# Fitting a minibinder to a HicA family toxin

The surface this binder covers runs across the target's strands and neighboring loops onto a helical patch, mixing hydrophobic side chains with charged ones. The target is a HicA family toxin from a type II toxin-antitoxin system, and the binder is a 72-residue miniprotein.

Target sequence: MPKLSPVSYKLLACVFERDGFKCVREEGDHMIFIKAGVLRPVVVPKYRSIPVFIIKNNLRTAGMSRERYFELLGQCLSRR

Starting binder sequence: MESAEELREKFKKYGVLFFKSKGGEEYAIFLIRKKDAPVHIEKGNNPDEKFTLSSLEEAIKYIKENELELEE

Backbone model:
Amino acid sequence: MPKLSPVSYKLLACVFERDGFKCVREEGDHMIFIKAGVLRPVVVPKYRSIPVFIIKNNLRTAGMSRERYFELLGQCLSRR
Amino acid sequence: MESAEELREKFKKYGVLFFKSKGGEEYAIFLIRKKDAPVHIEKGNNPDEKFTLSSLEEAIKYIKENELELEE
Repeated sequence: MPKLSPVSYKLLACVFERDGFKCVREEGDHMIFIKAGVLRPVVVPKYRSIPVFIIKNNLRTAGMSRERYFELLGQCLSRR
Repeated sequence: MESAEELREKFKKYGVLFFKSKGGEEYAIFLIRKKDAPVHIEKGNNPDEKFTLSSLEEAIKYIKENELELEE
């Protein structure tokens, strides 16, 4: 299975938007995404390169498998 | 439980950390990248339960007093 790699916040935001999350606010340099049924918000710092630690924890929060993550990431990279 | 020193290092390194309470409540705690900016706490998915603390040291105190477990 491919390893998670750092990505930009714009790319990570795209992934969560495609998984049904909405960015409902920003707190300073952090984007706050919510989705019905998810127990806490996904918090995405506006970094050019988001560390894997943050990505991994946001996937856990979202209940998103690594397979689904890479599927959505590919969609975000190939433009709609 | 992480020591205070370990928590300070991780907050400085990542800017956001993730925790779970003994009751299963989930937290995201993050620092704005500005000196002396308040610490933001997102608790659960209820906007009425989000709040701020005045400093990193207050956040560490909150983590320890509420027995929050860091998620790796």

All structures and effects on binding described here are computed, and none has been tested by experiment. Each mutant carries two mutations in the binder and is compared with the working design, the best so far, which at first is the starting sequence.

## The binder's tail and the charged rim

Are Glu71 to Arg and Glu72 to Tyr worth adopting? In the binder's tail, Glu71 forms a salt bridge with target Arg40, and Glu72 makes a backbone hydrogen bond to target Lys56. No, predicted binding declines, and the binder has no reliable placement. Putting a positive charge where an acid pairs with arginine may contribute.

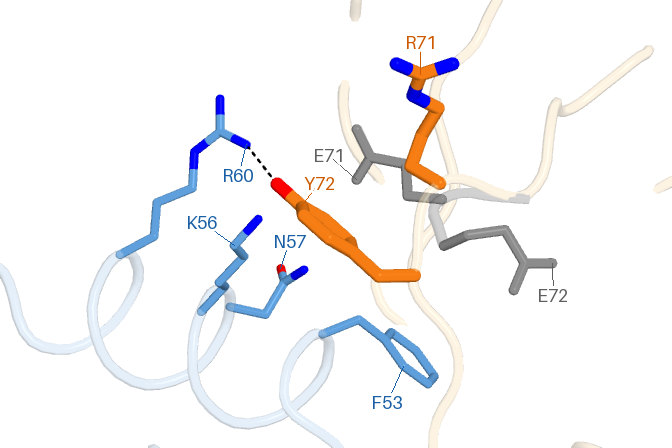
Glu71 to Arg and Glu72 to Tyr near target Phe53, Lys56, Asn57 and Arg60, with the old side chains overlaid in gray, the new in orange and the target's in blue. In every panel, a dashed line is a polar contact in that particular model; the description keeps to bonds found in a majority of the models.

Do Leu31 to Ile and Lys50 to Glu make a stronger binder? Loop residue Leu31 grazes target His30, while Lys50, on the fourth strand, rests against target Arg25 despite their like charges. No, the mutant is predicted to be weaker. An acid beside arginine looks attractive, but the modeled complex is too uncertain to explain the loss.

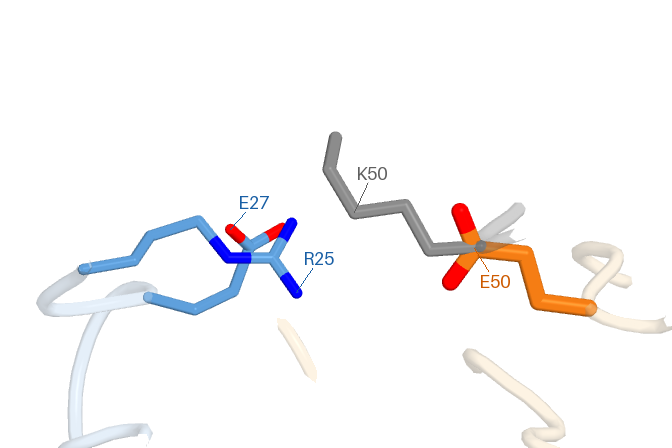
Lys50 to Glu, with target Arg25 and Glu27.

Which way does binding move with Tyr27 to Gln and Glu71 to Tyr? Both old residues engage target Arg40, second-strand Tyr27 through a backbone hydrogen bond and Glu71 through its charge. The prediction moves downward. No dependable arrangement emerges, though disturbing two partners of one arginine is a possible cause.

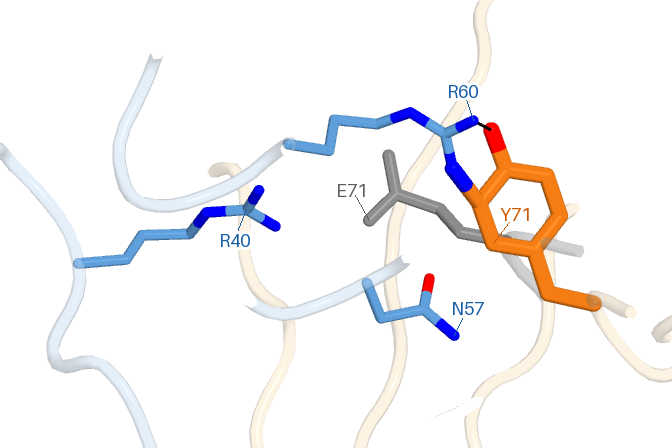
Glu71 to Tyr, with target Arg40, Asn57 and Arg60.

## The first two strands and nearby loops

Would Val16 to Ala and Arg33 to Val be worth keeping? Val16, on the first strand, lies against target Ile54, and loop residue Arg33 just reaches target Asp29. No, computed binding declines, and the new contacts are uncertain. Alanine may be too small to cover this hydrophobic spot.

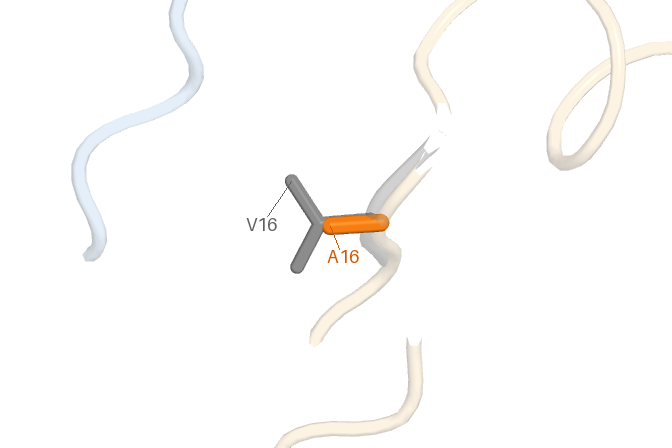
Val16 to Ala, with the earlier binder overlaid.

Is a mutant with Glu26 to Ser and Lys50 to Glu stronger than the working design? Second-strand Glu26 leans on target Arg40 and forms a salt bridge with it, while Lys50 adjoins target Arg25. No, it is modeled as weaker, without a settled position. Serine cannot supply that salt bridge, which could be part of the cost.

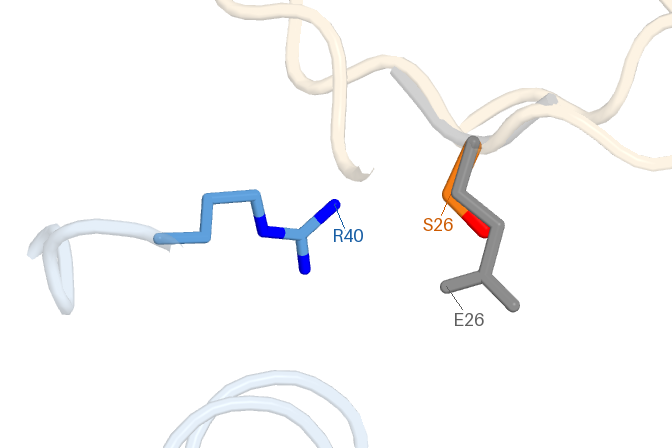
Glu26 to Ser, overlaid beside target Arg40.

In which direction do Val16 to Glu and Phe30 to Met shift binding? Val16 touches target Ile54, and second-strand Phe30 spans target Glu27, His30, Ile32 and Val43. Downward: predicted binding deteriorates, with no trustworthy fit. Charge at a hydrophobic contact and the loss of a broad aromatic ring are both plausible penalties.

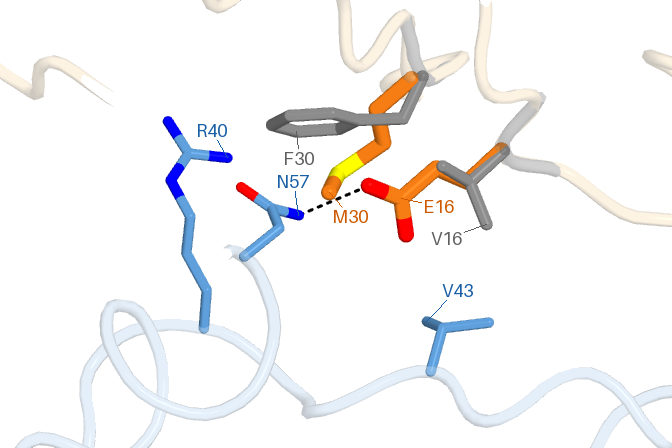
Phe30 to Met and Val16 to Glu, overlaid near target Arg40, Val43 and Asn57.

If Val16 to Leu and Glu71 to Leu were adopted, would they be worth keeping? Val16 meets only Ile54 on the target, and Glu71 pairs with target Arg40. Yes, predicted binding improves greatly, and this mutant becomes the working design.

Leu16 reaches target His30, Val43 and Pro45 as well as Ile54, whereas Leu71 only brushes target Asn57 and Arg60. Elsewhere, binder Glu26 gains a salt bridge with target Arg60, binder Ile32 trades its contact with target Gly28 for a hydrogen bond between its backbone and that of target Asp29, and binder Tyr27 loses its bond to target Arg40. Leucine probably fills the hydrophobic patch better than valine, although the two mutations' effects cannot be separated.

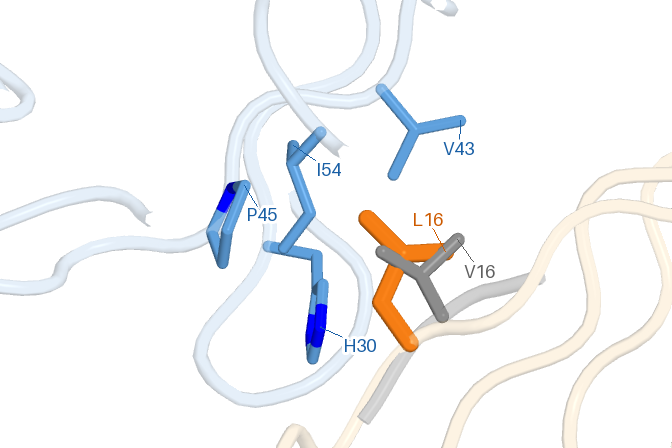
Val16 to Leu, with target His30, Val43, Pro45 and Ile54.

Do Glu26 to Asn and Ile32 to Thr strengthen this new working design? Glu26 now pairs with target Arg40 and Arg60, and loop residue Ile32 has its backbone bond to target Asp29. No, the mutant is predicted to be far weaker and cannot be placed reliably. A neutral amide may be a poor substitute for an acid between two arginines.

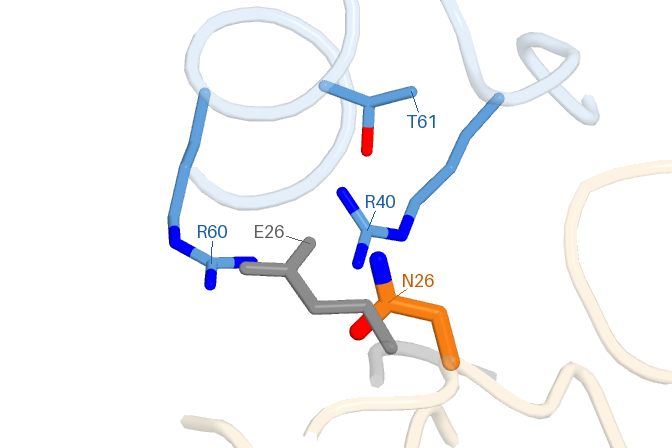
Glu26 to Asn, with target Arg40, Arg60 and Thr61.

Which way, if any, does binding go with Ala28 to Thr and Ile32 to Asn? Second-strand Ala28 sits against target Val43, and Ile32 bonds to the backbone of target Asp29. Neither way: computed binding is about the same, so the working design stays. Thr28 still touches target Val43, Asn32 rests on target Asp29, and binder Arg33 gains contact and a hydrogen bond with target Tyr47. Binder Glu42 also loses its closeness to the like charge of target Glu27. These adjustments may offset the lost backbone bond.

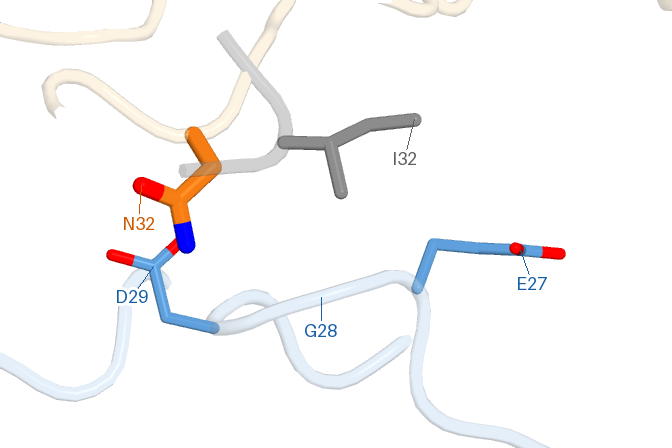
Ile32 to Asn, with target Glu27, Gly28 and Asp29.

Are Gly15 to Leu and Glu72 to Gln worth taking forward? Gly15, in the loop before the first strand, lightly touches target His30 and Tyr47, while Glu72 has its backbone bond to target Lys56. No, predicted binding falls sharply, leaving no clear binding geometry. The loop may need glycine's small size or flexibility, though the tail's lost charge could also matter.

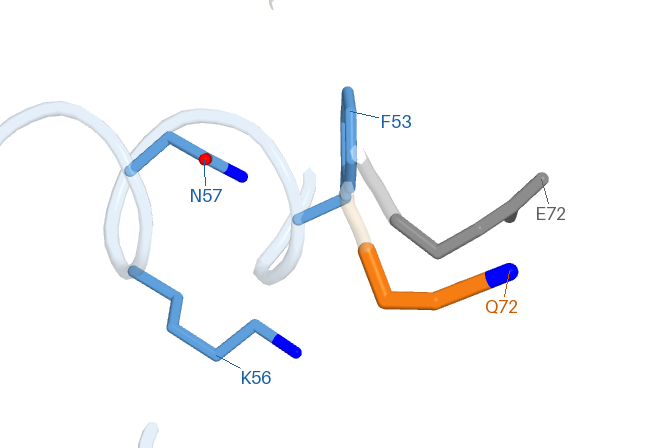
Glu72 to Gln, with target Phe53, Lys56 and Asn57.

## The aromatic contacts

Is the binder stronger with Tyr14 to Ile and Ala28 to Trp? Tyr14, on the first helix, lies against target Pro51 and Phe53 and makes a backbone hydrogen bond to target Tyr47; Ala28 faces target Val43. No, it is expected to be much weaker, and its placement is uncertain. Tryptophan may crowd a site that accommodates threonine, and isoleucine may not replace the tyrosine ring.

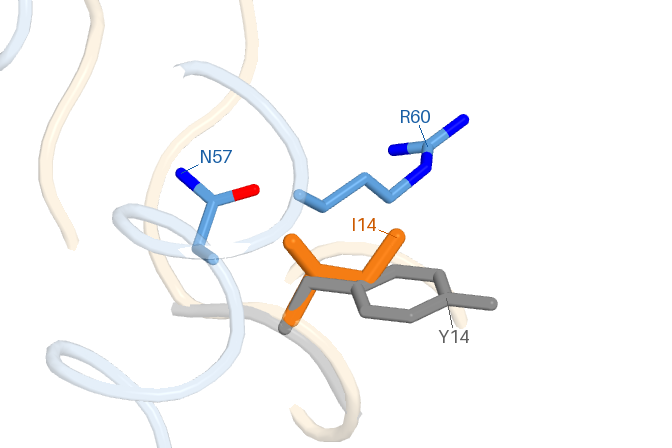
Tyr14 to Ile, overlaid near target Asn57 and Arg60.

Where do Phe30 to Leu and Lys50 to Glu take binding? Phe30 covers target Glu27, His30, Ile32 and Val43, and Lys50 lies along target Arg25. Steeply downward in the prediction, with no dependable complex. Leucine, like methionine, may lack the breadth of the ring, but neither replacement is tested alone.

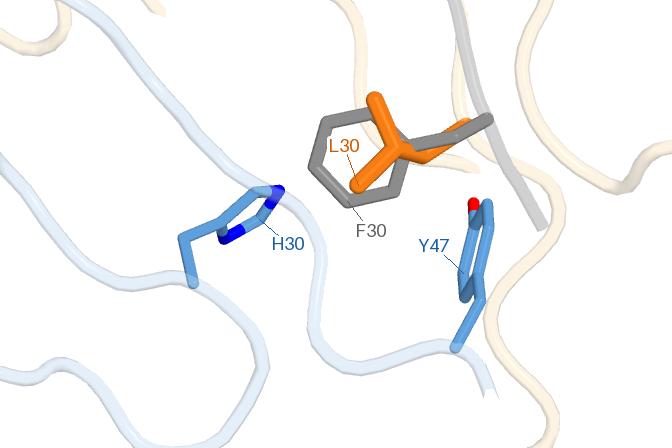
Phe30 to Leu, overlaid near target His30 and Tyr47.

Would Phe18 to Gly and His40 to Arg be worth adopting? First-strand Phe18 nestles against target Phe53, Ile54 and Asn57, and third-strand His40 touches target Glu27. No, modeled binding drops greatly, and the binder finds no convincing position. Glycine removes the side chain covering this helical patch and may also loosen the strand.

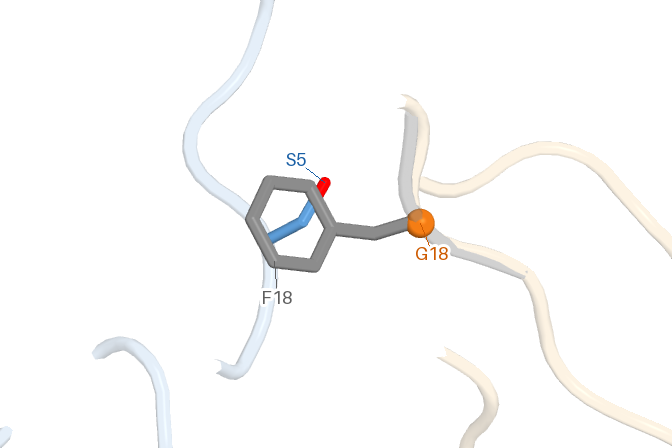
Phe18 to Gly, overlaid near target Ser5.

## Around target Arg40 and Arg60

Do Glu26 to Leu and Glu72 to Gln give a stronger binder? Glu26 bridges target Arg40 and Arg60, and Glu72 bonds through its backbone to target Lys56. No, predicted binding is far weaker, with the contacts unresolved. Removing two acids probably makes the binder a poorer match for this positive surface.

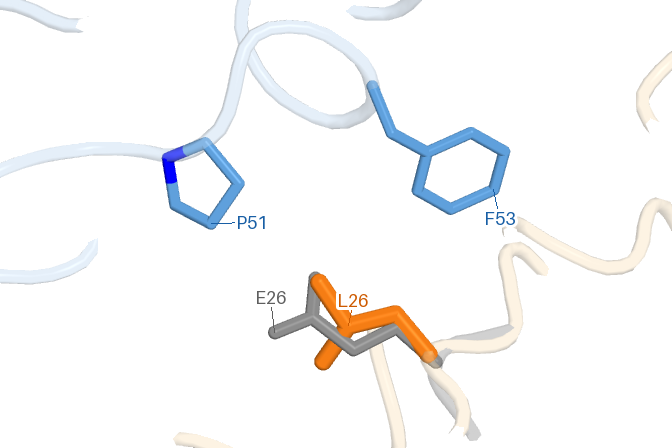
Glu26 to Leu, overlaid near target Pro51 and Phe53.

What direction does binding take with Glu26 to Asp and Lys50 to Glu? Glu26 holds the same two arginines, and Lys50 contacts target Arg25. Downward: computed binding deteriorates greatly. Either the shorter acid or the reversed charge could be responsible, and the structure is too uncertain to tell.

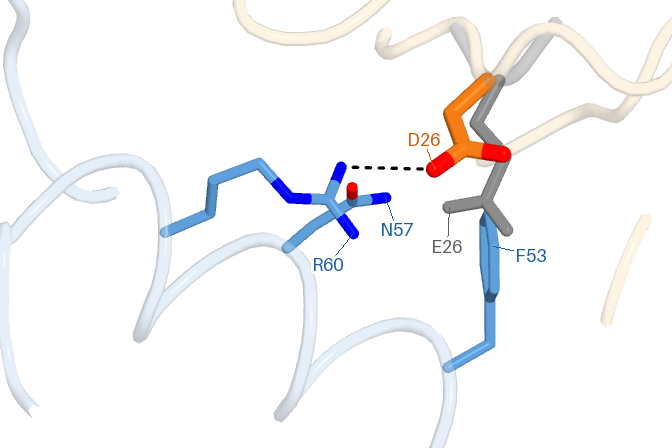
Glu26 to Asp, overlaid near target Phe53, Asn57 and Arg60.

Are Glu26 to Asp and Leu31 to Ile worth keeping together? Glu26 pairs with target Arg40 and Arg60, while Leu31 skims target His30. Yes, predicted binding improves greatly, and both mutations join the working design.

Asp26 keeps the contact and salt bridge with target Arg40, and exchanges the bridge to target Arg60 for a hydrogen bond to target Thr61. Ile31 only grazes target Asp29 and His30. Its neighbor Ile32 gives up the backbone bond to target Asp29 and settles against target Glu27 and Gly28. Binder Glu42 now touches target Val43 and is no longer close to target Glu27.

The shorter acid and the altered loop may together allow a better fit. Each mutation loses when paired with Lys50 to Glu, which casts suspicion on that charge reversal without showing which one drives the gain here.

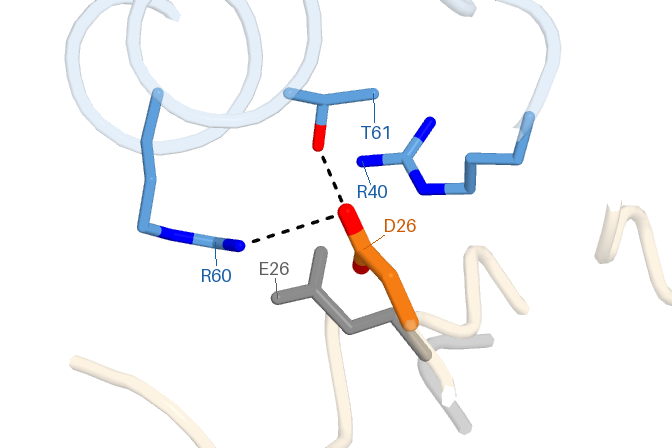
Glu26 to Asp, with target Arg40, Arg60 and Thr61.

## The third strand and the outer loops

Is the binder stronger with Asn45 to Met and Leu71 to Glu? Loop residue Asn45 hydrogen-bonds to the backbone of target Val38 and lies against target Leu39, with which it shares a backbone-to-backbone bond. Leu71 brushes target Asn57 and Arg60. No, it is predicted to be much weaker, with no reliable fit. Methionine cannot reproduce asparagine's side-chain hydrogen bond, and restoring Glu71 may undo part of an earlier gain.

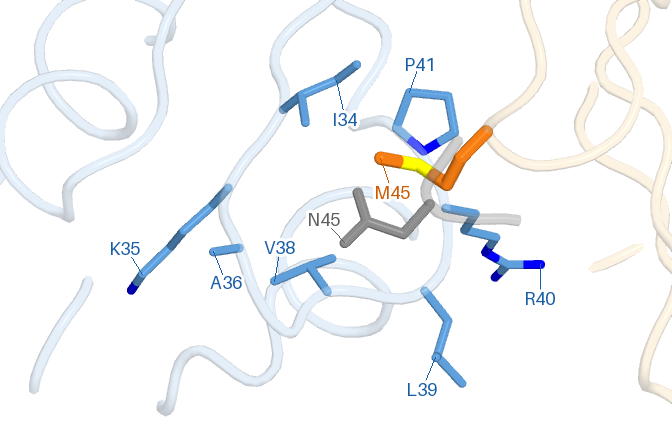
Asn45 to Met, with target residues including Val38, Leu39, Arg40 and Pro41.

Which way does binding shift with Ile31 to Thr and His40 to Lys? Ile31 lightly touches target Asp29 and His30, and His40 rests on target Glu27. Far downward, by prediction, and the uncertain contacts offer no explanation. Lysine might be expected to suit a nearby glutamate, yet it appears in a losing pair, as arginine does at this position.

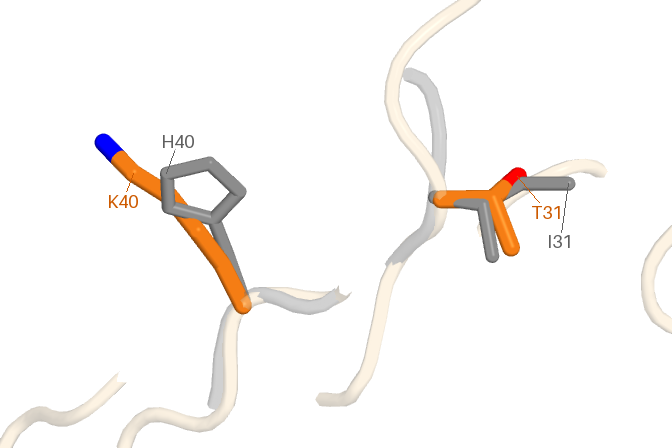
His40 to Lys and Ile31 to Thr, with the earlier binder overlaid.

## The whole interface

The best design overall carries Val16 to Leu, Glu26 to Asp, Leu31 to Ile and Glu71 to Leu. It is predicted to bind far better than the starting design, and its interface is modeled with confidence.

Final binder sequence: MESAEELREKFKKYGLLFFKSKGGEDYAIFIIRKKDAPVHIEKGNNPDEKFTLSSLEEAIKYIKENELELLE

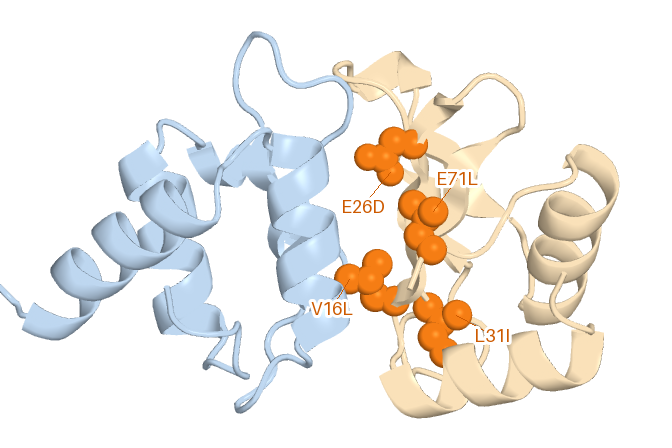
The final complex, with the target in pale blue, the binder in pale orange and the side chains that differ from the start as orange spheres.

The predictions favor a broad hydrophobic center. Binder Leu16 covers target His30, Val43, Pro45 and Ile54, flanked by the binder's aromatic rings: Tyr14 and Phe18 around target Phe53, and Phe30 over the target's strands. At the rim, they favor an acid at binder position 26 facing target Arg40, best as aspartate together with Ile31. The favored design also has leucine at position 71 and retains Asn45 against the backbone of target Val38 and Leu39, His40 against target Glu27, and Glu42 and Lys50 beside target Arg25.

Because the mutations come in pairs, the cautions are inferences. The predictions argue against shrinking or charging binder position 16, removing the aromatic rings, neutralizing position 26, or putting bulky residues at positions 15 and 28. They also discourage choosing a residue by the nearest target charge alone: every mutant with glutamate at binder position 50, or lysine or arginine at binder position 40, is predicted to bind worse.